Engineer: The target is the PBP domain-containing protein from Gammaproteobacteria, and the binder is a nanobody.

Target sequence: MTAVCFLLIPGVVWSTENFIVNSNVSQEISSSELRSIFSMRRRTWQDGSAIHVFVLPDQHPVHKSFCKNALGIFSHRLRKTWNRLVFTGTGQAPIEVDSIEEMRSRVMNTPGAIGYAPLQTKDQKNEE

Starting nanobody: QVQLQESGGGLVQAGGSLRLSCAASGRTDLIAIMGWFRQAPGKEREFVAAVFWSDGDTYNADSVKGRFTISRDNAKNTVSLQMNSLKPEDTAVYYCAALVEDTVRGELYIYWGQGTQVTVSS

Modelled complex:
């Protein structure tokens, strides 16, 4: 039996990274809103509360995958957008976290937070 | 740990032209953006123009669009601001600025030059 077939589908490990939000965020978020939020062009939720955006480093594979698959842009272009906002004084860069574990913790503990992580499938509950 | 040195300021008549230059030294490998700001007497410092270091894309403030052109010299870690069709309203101290990415700490820093005076007489 060839394990090669599974190695030929390592990209399935990349199955769509989902954004994650703090439990107090109840609004639905469209793809275009997601892009505006992570580009730091949208700074408040519908209820007027502040959005707190968390990201992984630019070279992190999860970050690159999220930019490509969820946002539809290269991570380099997203970095250029943030750098322009900071340089011109018209906005801020997102808060950078060093790991997926820190991402989950910061989003869980920060009202109004949004970030991303690899999918935790519903099968995770069934594996017991 | 980036140092910026402006040059090229001076007095010029309205309608004239002037070229500013800014040379960067130190840890220039981490520069992401270089550009220009200006501050007129009694006003807040305002953005003028910027160039992205990686690909040369430029961005201008609306107030100078079509009159000012920023460019970079890849070989010398310098940027220039060509200022054409100058107006008395362009009179200000012009500051070079650089945005530096500290990839080790994930932080952004802005370094400033000392400024060069531009005076446009009517």
């Amino acid at each position: 039996m060839t394990a090669v077939c599974f190695l030929l589908i390592p990209g399935v490990v990349w199955s769509t990274e989902n954004f994650i939000v703090n439990s107090n965020v109840s609004q639905e978020i469209s793809s275009s809103e997601l892009r505006s939020i992570f580009s730091m062009r949208r700074r408040t939720w519908q209820d007027g509360s502040a959005i707190h955006v968390f990201v992984l480093p630019d070279q992190h594979p999860v970050h690159k995958s999220f930019c490509k698959n969820a946002l539809g842009i290269f991570s380099h272009r997203l970095r250029k957008t943030w750098n322009r906002l900071v340089f011109t004084g018209t906005g801020q860069a997102p808060i950078e976290v060093d790991s997926i574990e820190e991402m989950r913790s910061r989003v869980m503990n920060t009202p109004g937070a949004i970030g991303y992580a690899p999918l935790q499938t519903k099968d995770q509950k069934n594996e017991e | 740990q980036v140092q910026l040195q402006e040059s090229g300021g001076g007095l010029v008549q309205a309608g004239g032209s002037l070229r500013l230059s800014c040379a960067a030294s130190g840890r220039t490998d981490l520069i992401a953006i270089m550009g220009w700001f200006r501050q007129a007497p009694g006003k807040e410092r305002e953005f003028v123009a910027a160039v992205f270091w990686s690909d040369g894309d430029t961005y201008n403030a609306d107030s100078v669009k079509g009159r000012f052109t920023i460019s970079r010299d890849n070989a010398k870690n310098t940027v220039s601001l060509q200022m054409n069709s100058l107006k008395p309203e362009d009179t200000a101290v012009y500051y070079c600025a650089a945005l530096v990415e500290d990839t080790v700490r994930g932080e952004l820093y802005i370094y400033w030059g000392q400024g060069t005076q531009v005076t446009v007489s009517s």

Analyst: Every structure and effect discussed here is computed by a structure prediction model, not measured, and real binding may differ.

Engineer: Take the starting nanobody as the reference. The first design has one swap in the third binding loop, CDR3: Leu99Arg. What happens to binding?

Analyst: Decline, and a large one by prediction. In the reference, Leu99 rests against the target's Asn83 and Phe87. Arg99 still touches both and adds a hydrogen bond to Asn83, yet that doesn't rescue it. A likely reason is that a charged side chain is a poor partner for the aromatic face of Phe87. The reference stays as it was.

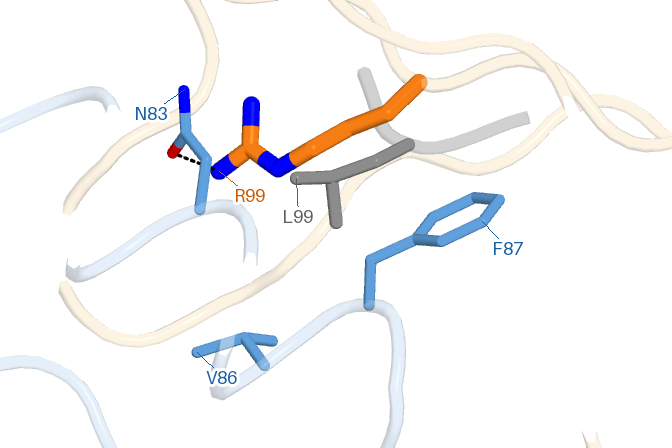
Leu99Arg beside the target's Asn83, Val86 and Phe87, with the old side chain in gray, the new one in orange and the target's residues in blue. In every panel, a dashed line is a polar contact in that particular model; some don't hold up in repeat predictions, and the text doesn't count them.

Engineer: The next design makes four swaps in CDR3: Ala97Leu, Leu99Asp, Glu101Ala and Leu108Phe. Is the association less stable?

Analyst: Yes, it is predicted to be much less stable. In the reference, Ala97 and Leu99 touch the target's Phe87, Leu108 lies on Val86, and Glu101 contacts Arg79 and hydrogen-bonds to Asn83. The model finds no dependable placement for the variant, so its new contacts can't be read. Asp99 would put a negative charge where an oily side chain was, which may contribute, but four swaps came together and none can be singled out. The reference is unchanged.

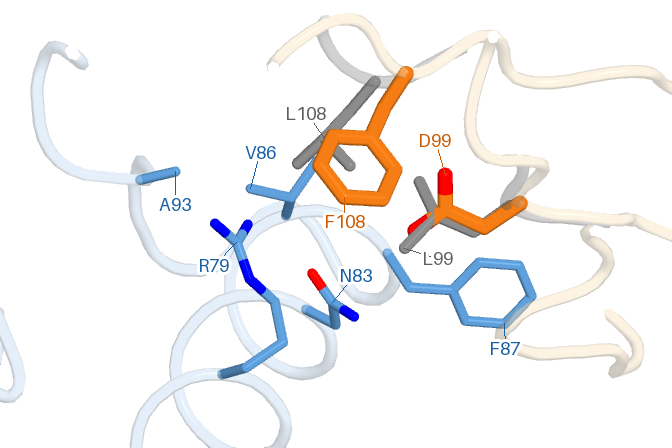
Leu108Phe and Leu99Asp, laid onto the earlier design's pose, near the target's Arg79, Asn83, Val86, Phe87 and Ala93.

Engineer: Now a gentler single swap on the starting nanobody: Leu99Val. Does it still hold onto the target as well as before?

Analyst: No, it is predicted to hold on far less well. Leu99 covers the target's Asn83 and Phe87, and with valine the model no longer settles on a binding pose. Valine is also oily but smaller, so it probably fills less of the space beside Phe87. The reference stays.

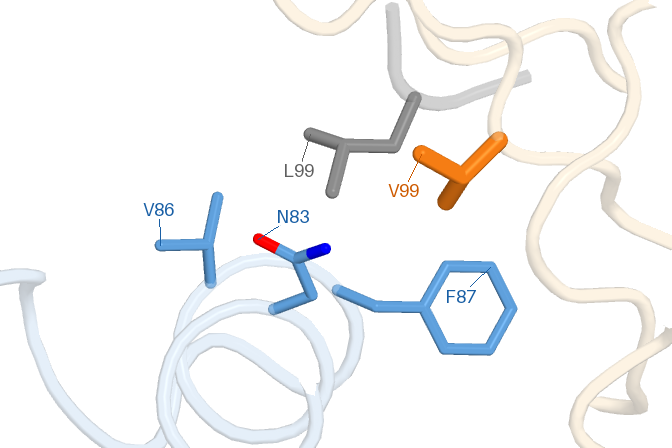
Leu99Val near the target's Asn83, Val86 and Phe87.

Engineer: The next design combines Ile33Leu in CDR1, Asp55Glu in CDR2, and Leu99Asn and Gly106Leu in CDR3. Does the set strengthen the hold?

Analyst: No, predicted binding gets much weaker. Before the swaps, Ile33 and Leu99 both contact the target's Asn83 and Phe87, Asp55 forms a salt bridge with Lys80, and Gly106 lies close to Glu96 with little real contact. The variant's pose is too uncertain to show what replaces them. Polar Asn99 may suit Phe87 poorly, but the set doesn't isolate it. Nothing is carried forward.

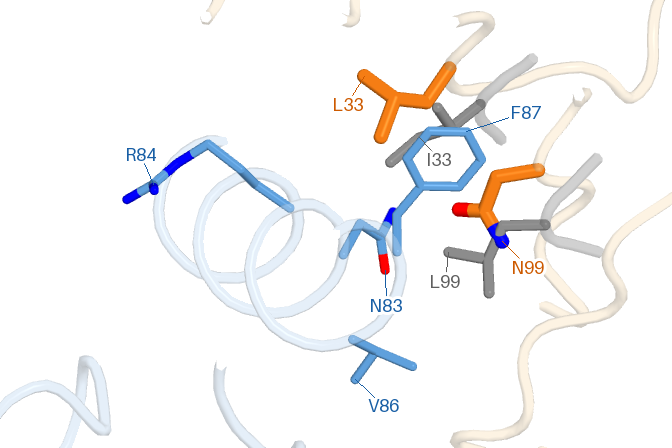
Ile33Leu and Leu99Asn near the target's Asn83, Arg84, Val86 and Phe87.

Engineer: Next is a single swap at the edge of CDR1, Gly35Val. A verdict on its effect?

Analyst: Decline, again large in the predictions. Gly35 makes only slight contact with the target's Phe87, and the variant has no reliable pose. Glycine has no side chain, so valine's added bulk may simply not fit there. The starting nanobody remains the reference.

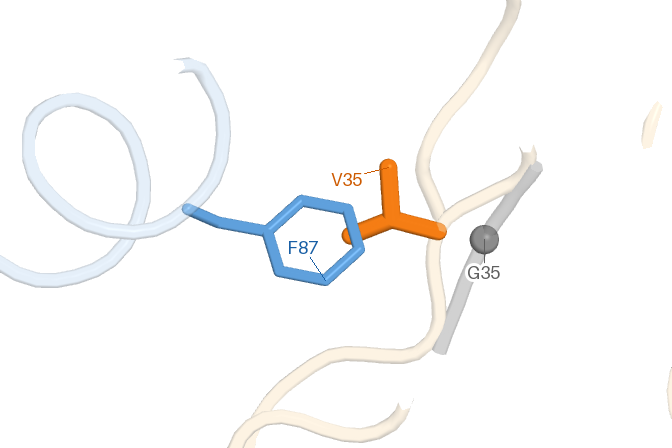
Gly35Val, laid onto the earlier design's pose, near the target's Phe87.

Engineer: What about Glu101Gln in CDR3, on its own? Does it make the association less stable?

Analyst: No, the association is predicted to become more stable. Glu101 lies against the target's Arg79 and hydrogen-bonds to Asn83. Gln101 keeps the Arg79 contact, but the modelled hydrogen bond is gone. The swap removes a negative charge, yet the listed contacts show only a loss, so they don't explain the gain. Gln101 is carried forward in the new reference.

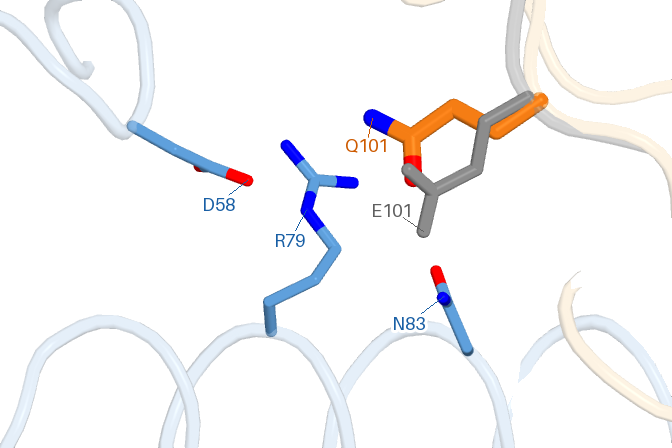
Glu101Gln near the target's Asp58, Arg79 and Asn83.

Engineer: On that reference, the next design swaps Phe52Ile and Tyr59Phe in CDR2, and Ala98Gly and Leu99Tyr in CDR3. Does it hold on as well?

Analyst: No, much less well, according to the predictions. Ile52 keeps the target's Lys80 but loses Arg84, while Phe59 keeps Arg84 and Thr88. Gly98, like Ala98, only grazes Phe87. Tyr99 touches Asn83, Phe87 and also Val86, but Gln101 loses Arg79 and Leu108 loses Val86. Ile110 gains Phe87. The larger Tyr99 may disturb its neighbors, though the combination can't prove it. The reference stands.

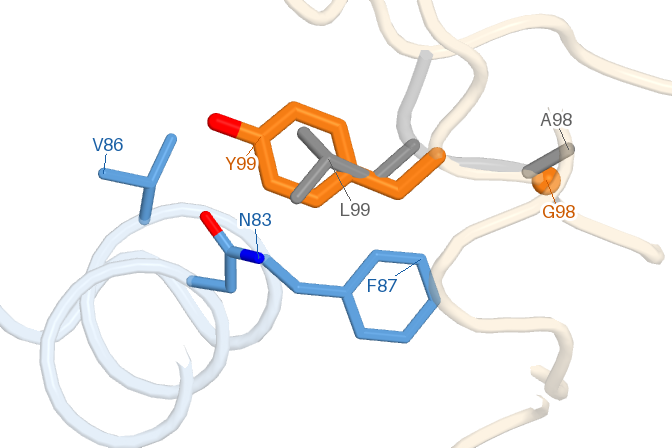
Leu99Tyr and Ala98Gly near the target's Asn83, Val86 and Phe87.

Engineer: Now Ile33Asn in CDR1, Asp57Glu and Tyr59Asp in CDR2, and Gln101Phe in CDR3. Does this strengthen the hold?

Analyst: No, binding is predicted to weaken greatly. Asn33 keeps only a faint touch on the target's Asn83 and Phe87, where Ile33 had firm contact. Glu57 retains the salt bridge to Lys80 and adds one to Arg77. Asp59 gains a salt bridge with Arg84 but loses Thr88, and Phe101 gives up Arg79. Ile110 picks up Phe87. The extra charge pairs evidently don't make up for the rest, perhaps because oily contact is lost. The reference is unchanged.

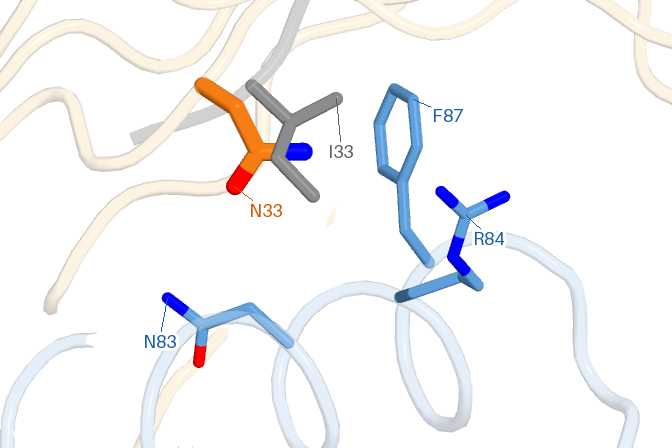
Ile33Asn near the target's Asn83, Arg84 and Phe87.

Engineer: The next set is Gly35Phe at CDR1, Ala50Phe and Asp55Thr in CDR2, and Ala97Leu in CDR3. One word?

Analyst: Decline, and the predicted drop is large. Gly35, Ala50 and Ala97 are small residues near the target's Phe87, and Asp55 pairs with Lys80. No trustworthy pose emerges for the variant. Three swaps add bulk around Phe87 and one removes a useful charge; crowding is a plausible cause, but the individual effects can't be separated. The reference stays.

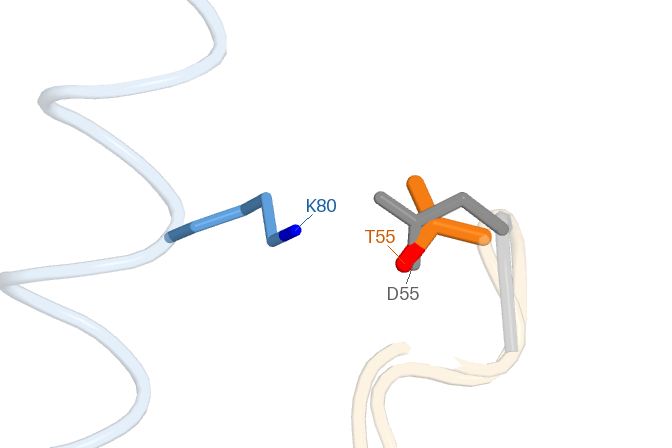
Asp55Thr, laid onto the earlier design's pose, near the target's Lys80.

Engineer: Next come Asp55Glu and Tyr59Trp in CDR2, with Arg105Lys in CDR3. Is the association less stable?

Analyst: No, it is predicted to be more stable. Glu55 still contacts the target's Lys80, although the salt bridge Asp55 made isn't seen. Trp59 keeps Tyr59's contacts with Arg84 and Thr88, and Lys105, like Arg105, only skims Glu96. Tryptophan's larger aromatic surface may help, but the three swaps aren't tested apart. All three join Gln101 in the new reference.

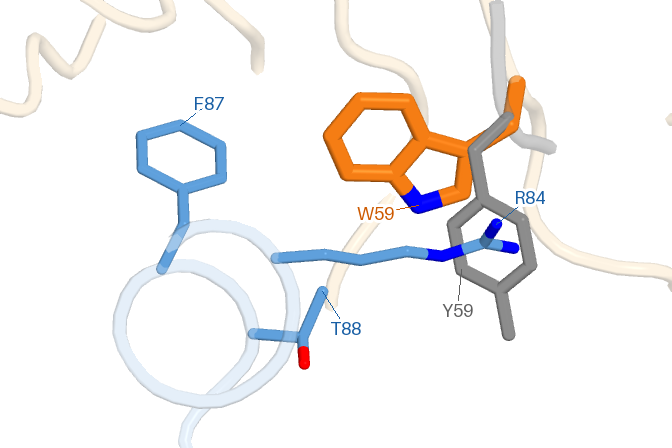
Tyr59Trp near the target's Arg84, Phe87 and Thr88.

Engineer: On the updated reference, try Asp57Phe in CDR2 with Leu99Ser, Gly106Lys and Leu108Tyr in CDR3. Does it hold on as well as before?

Analyst: No, the model expects a far poorer hold. Phe57 loses the salt bridge to the target's Lys80, though Glu55 now forms one. Ser99 keeps Phe87 but loses Asn83, and Gln101 loses Arg79. Lys106 gains salt bridges with Glu96 and Asp98, while Tyr108 keeps Val86 and adds contact and a hydrogen bond with Asn83. Small, polar Ser99 probably covers Phe87 less well, but it is one of four swaps. None is kept.

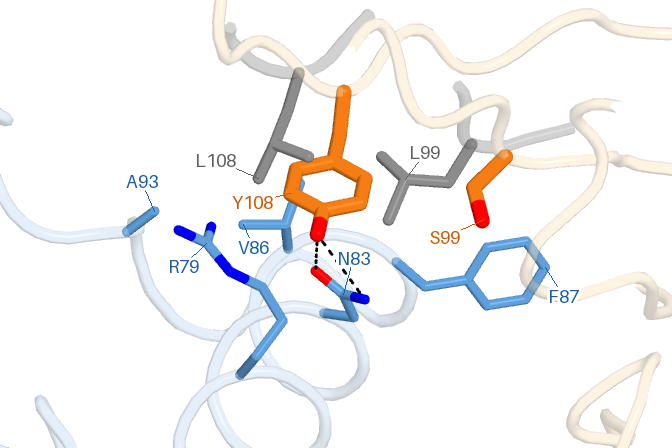
Leu108Tyr and Leu99Ser near the target's Arg79, Asn83, Val86, Phe87 and Ala93.

Engineer: Then Gly35Ile at CDR1, Ala50Pro and Phe52Val in CDR2, and Ile110Thr in CDR3. Does that strengthen the hold?

Analyst: No, predicted binding becomes much weaker. Gly35 and Ala50 lie by the target's Phe87, Phe52 covers Lys80 and Arg84, and Ile110 brushes Val86 and Phe87. The variant's placement is unresolved. Val52 offers less surface than phenylalanine, one possible factor among four. The reference remains.

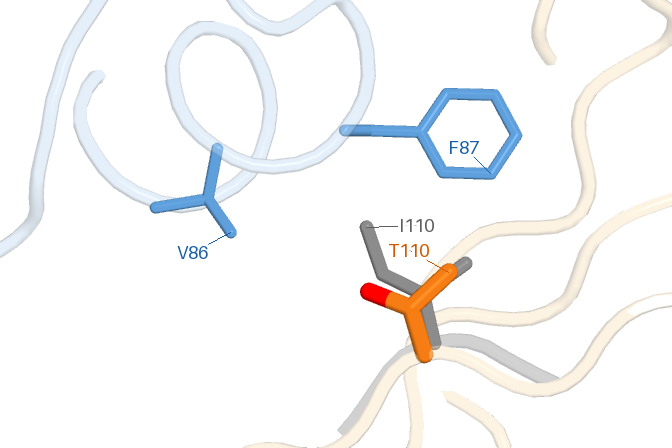
Ile110Thr, laid onto the earlier design's pose, near the target's Val86 and Phe87.

Engineer: Now Gly35Ser at CDR1, Trp59Ser in CDR2, and Lys105Ile and Gly106Phe in CDR3. One word?

Analyst: Decline, predicted to be severe. Trp59 lies against the target's Arg84 and Thr88; Gly35 is near Phe87, and Lys105 and Gly106 are near Glu96. The model can't place this variant with confidence. Ser59 gives up a broad aromatic surface, which may matter, but the swaps can't be disentangled. The reference doesn't change.

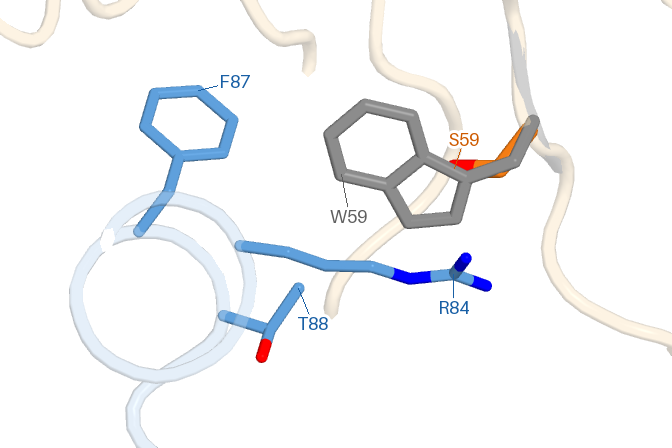
Trp59Ser, laid onto the earlier design's pose, near the target's Arg84, Phe87 and Thr88.

Engineer: Next, Ile33Gln and Gly35Ala in CDR1, Asp57Gly in CDR2 and Leu99Ile in CDR3. Is the association less stable?

Analyst: Yes, much less stable in the predictions. Ile33 and Leu99 touch the target's Asn83 and Phe87, Gly35 sits beside Phe87, and Asp57 bridges to Lys80. The replacement contacts are unknown because the pose is unreliable. Gly57 cannot supply the lost negative charge, though blame can't be assigned within the set. The reference holds.

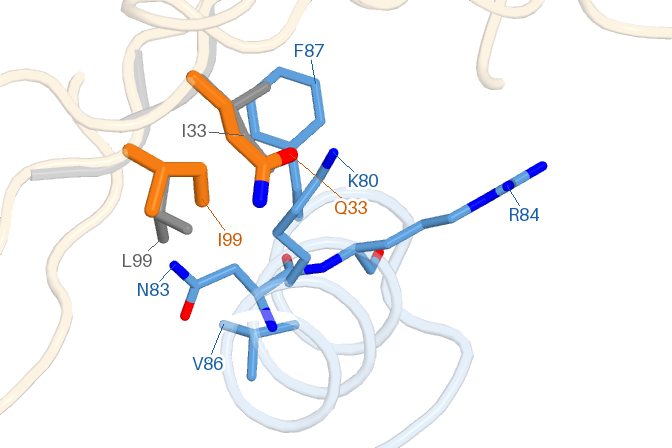
Leu99Ile and Ile33Gln, laid onto the earlier design's pose, near the target's Lys80, Asn83, Arg84, Val86 and Phe87.

Engineer: What about Gly106Ser in CDR3, alone? Does it hold on as well as before?

Analyst: Yes, about equally well by prediction. Gly106 only grazes the target's Glu96, while Ser106 hydrogen-bonds to it. One added polar contact at this spot seems to bring little by itself. The swap isn't carried forward, so the reference keeps Gly106.

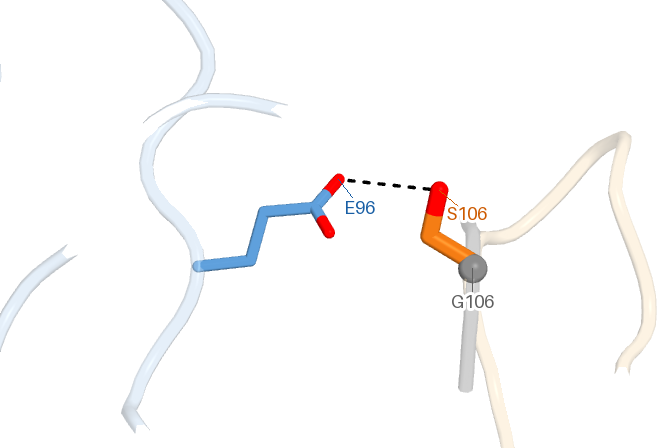
Gly106Ser near the target's Glu96.

Engineer: Next, four CDR3 swaps: Asp102His, Thr103Pro, Lys105Arg and Gly106Ser. Do they strengthen the hold?

Analyst: Yes, they are predicted to strengthen it. Arg105 forms salt bridges with the target's Asp98 and Glu102, contacts Glu96 and Asp98, and hydrogen-bonds to Glu96's backbone, despite lying near the like-charged Arg106. Lys105 only skimmed Glu96. Ser106 hydrogen-bonds to Arg79 and Glu96. Positive Arg105 suits this acidic patch, but His102 and Pro103 have no steady target contact and their share is unknown. All four swaps enter the new reference.

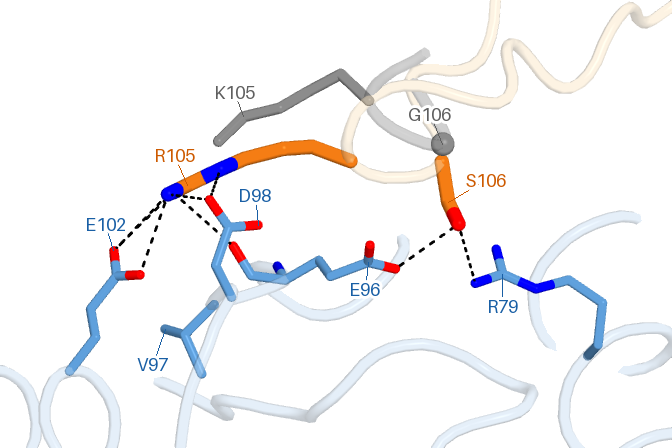
Lys105Arg and Gly106Ser near the target's Arg79, Glu96, Val97, Asp98 and Glu102.

Engineer: On that reference, try Glu55Asp and Asp57Glu in CDR2, with Leu99Ala and Ser106Asp in CDR3. One word?

Analyst: Decline, a plain one in the predictions. Asp55 and Glu57 both bridge to the target's Lys80, but Ala99 keeps only Phe87 and loses Asn83. Asp106 forms a salt bridge with Arg79 and hydrogen bonds around Asp58 and Arg79, yet sits near the like-charged Asp58 and Glu96. Gln101 loses Arg79 and Asn83, and Arg105 loses its hydrogen bond to Glu96. That charge clash may contribute, as may the smaller Ala99. The reference keeps its residues.

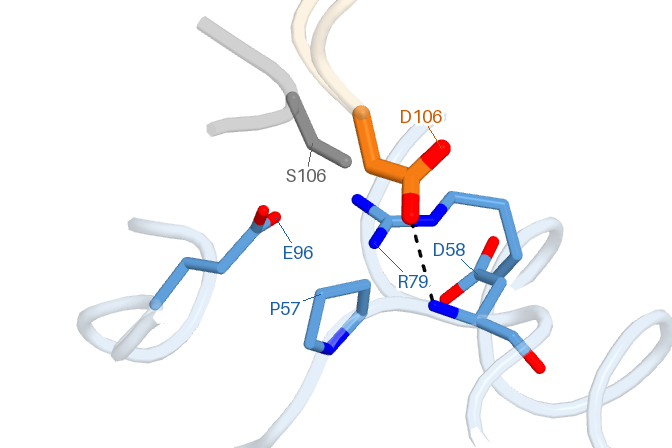
Ser106Asp near the target's Pro57, Asp58, Arg79 and Glu96.

Engineer: Which design leads overall, and how does it differ from the start?

Analyst: The leader is the design with His102, Pro103, Arg105 and Ser106, predicted to bind far better than the start. It also carries Glu55, Trp59 and Gln101. Arg105 was there originally, became lysine, and then returned.

Final nanobody: QVQLQESGGGLVQAGGSLRLSCAASGRTDLIAIMGWFRQAPGKEREFVAAVFWSEGDTWNADSVKGRFTISRDNAKNTVSLQMNSLKPEDTAVYYCAALVQHPVRSELYIYWGQGTQVTVSS

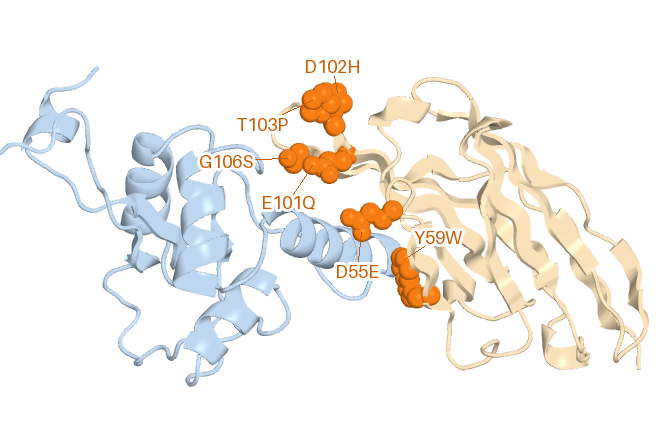
The whole final complex, with the target in pale blue, the binder in pale orange, and side chains that differ from the start as orange spheres.

Engineer: So what does this target want from a binder?

Analyst: The predictions favor an oily, closely fitted center around the target's Phe87. Leu99 is the clearest requirement: arginine and valine each fail alone, and every other replacement sits in a losing set. Keep Ile33 oily and Gly35 without a side chain; valine at 35 fails alone, while the other evidence at both positions comes from mixed sets.

Around that center, position 59 favors a broad aromatic, with tryptophan in the leading design. Acidic side chains at 55 and 57 suit Lys80, and 55 appears in winning designs as either aspartate or glutamate. Position 101 favors neutral glutamine over glutamate, for reasons the contacts leave open. Arginine at 105 suits the acidic patch of Glu96, Asp98 and Glu102, while 106 tolerates glycine or serine.

Avoid charge or lost volume at 99 and added bulk at 35. Be wary, too, of trading the oily center for new salt bridges: several losing sets gained them and still fell behind.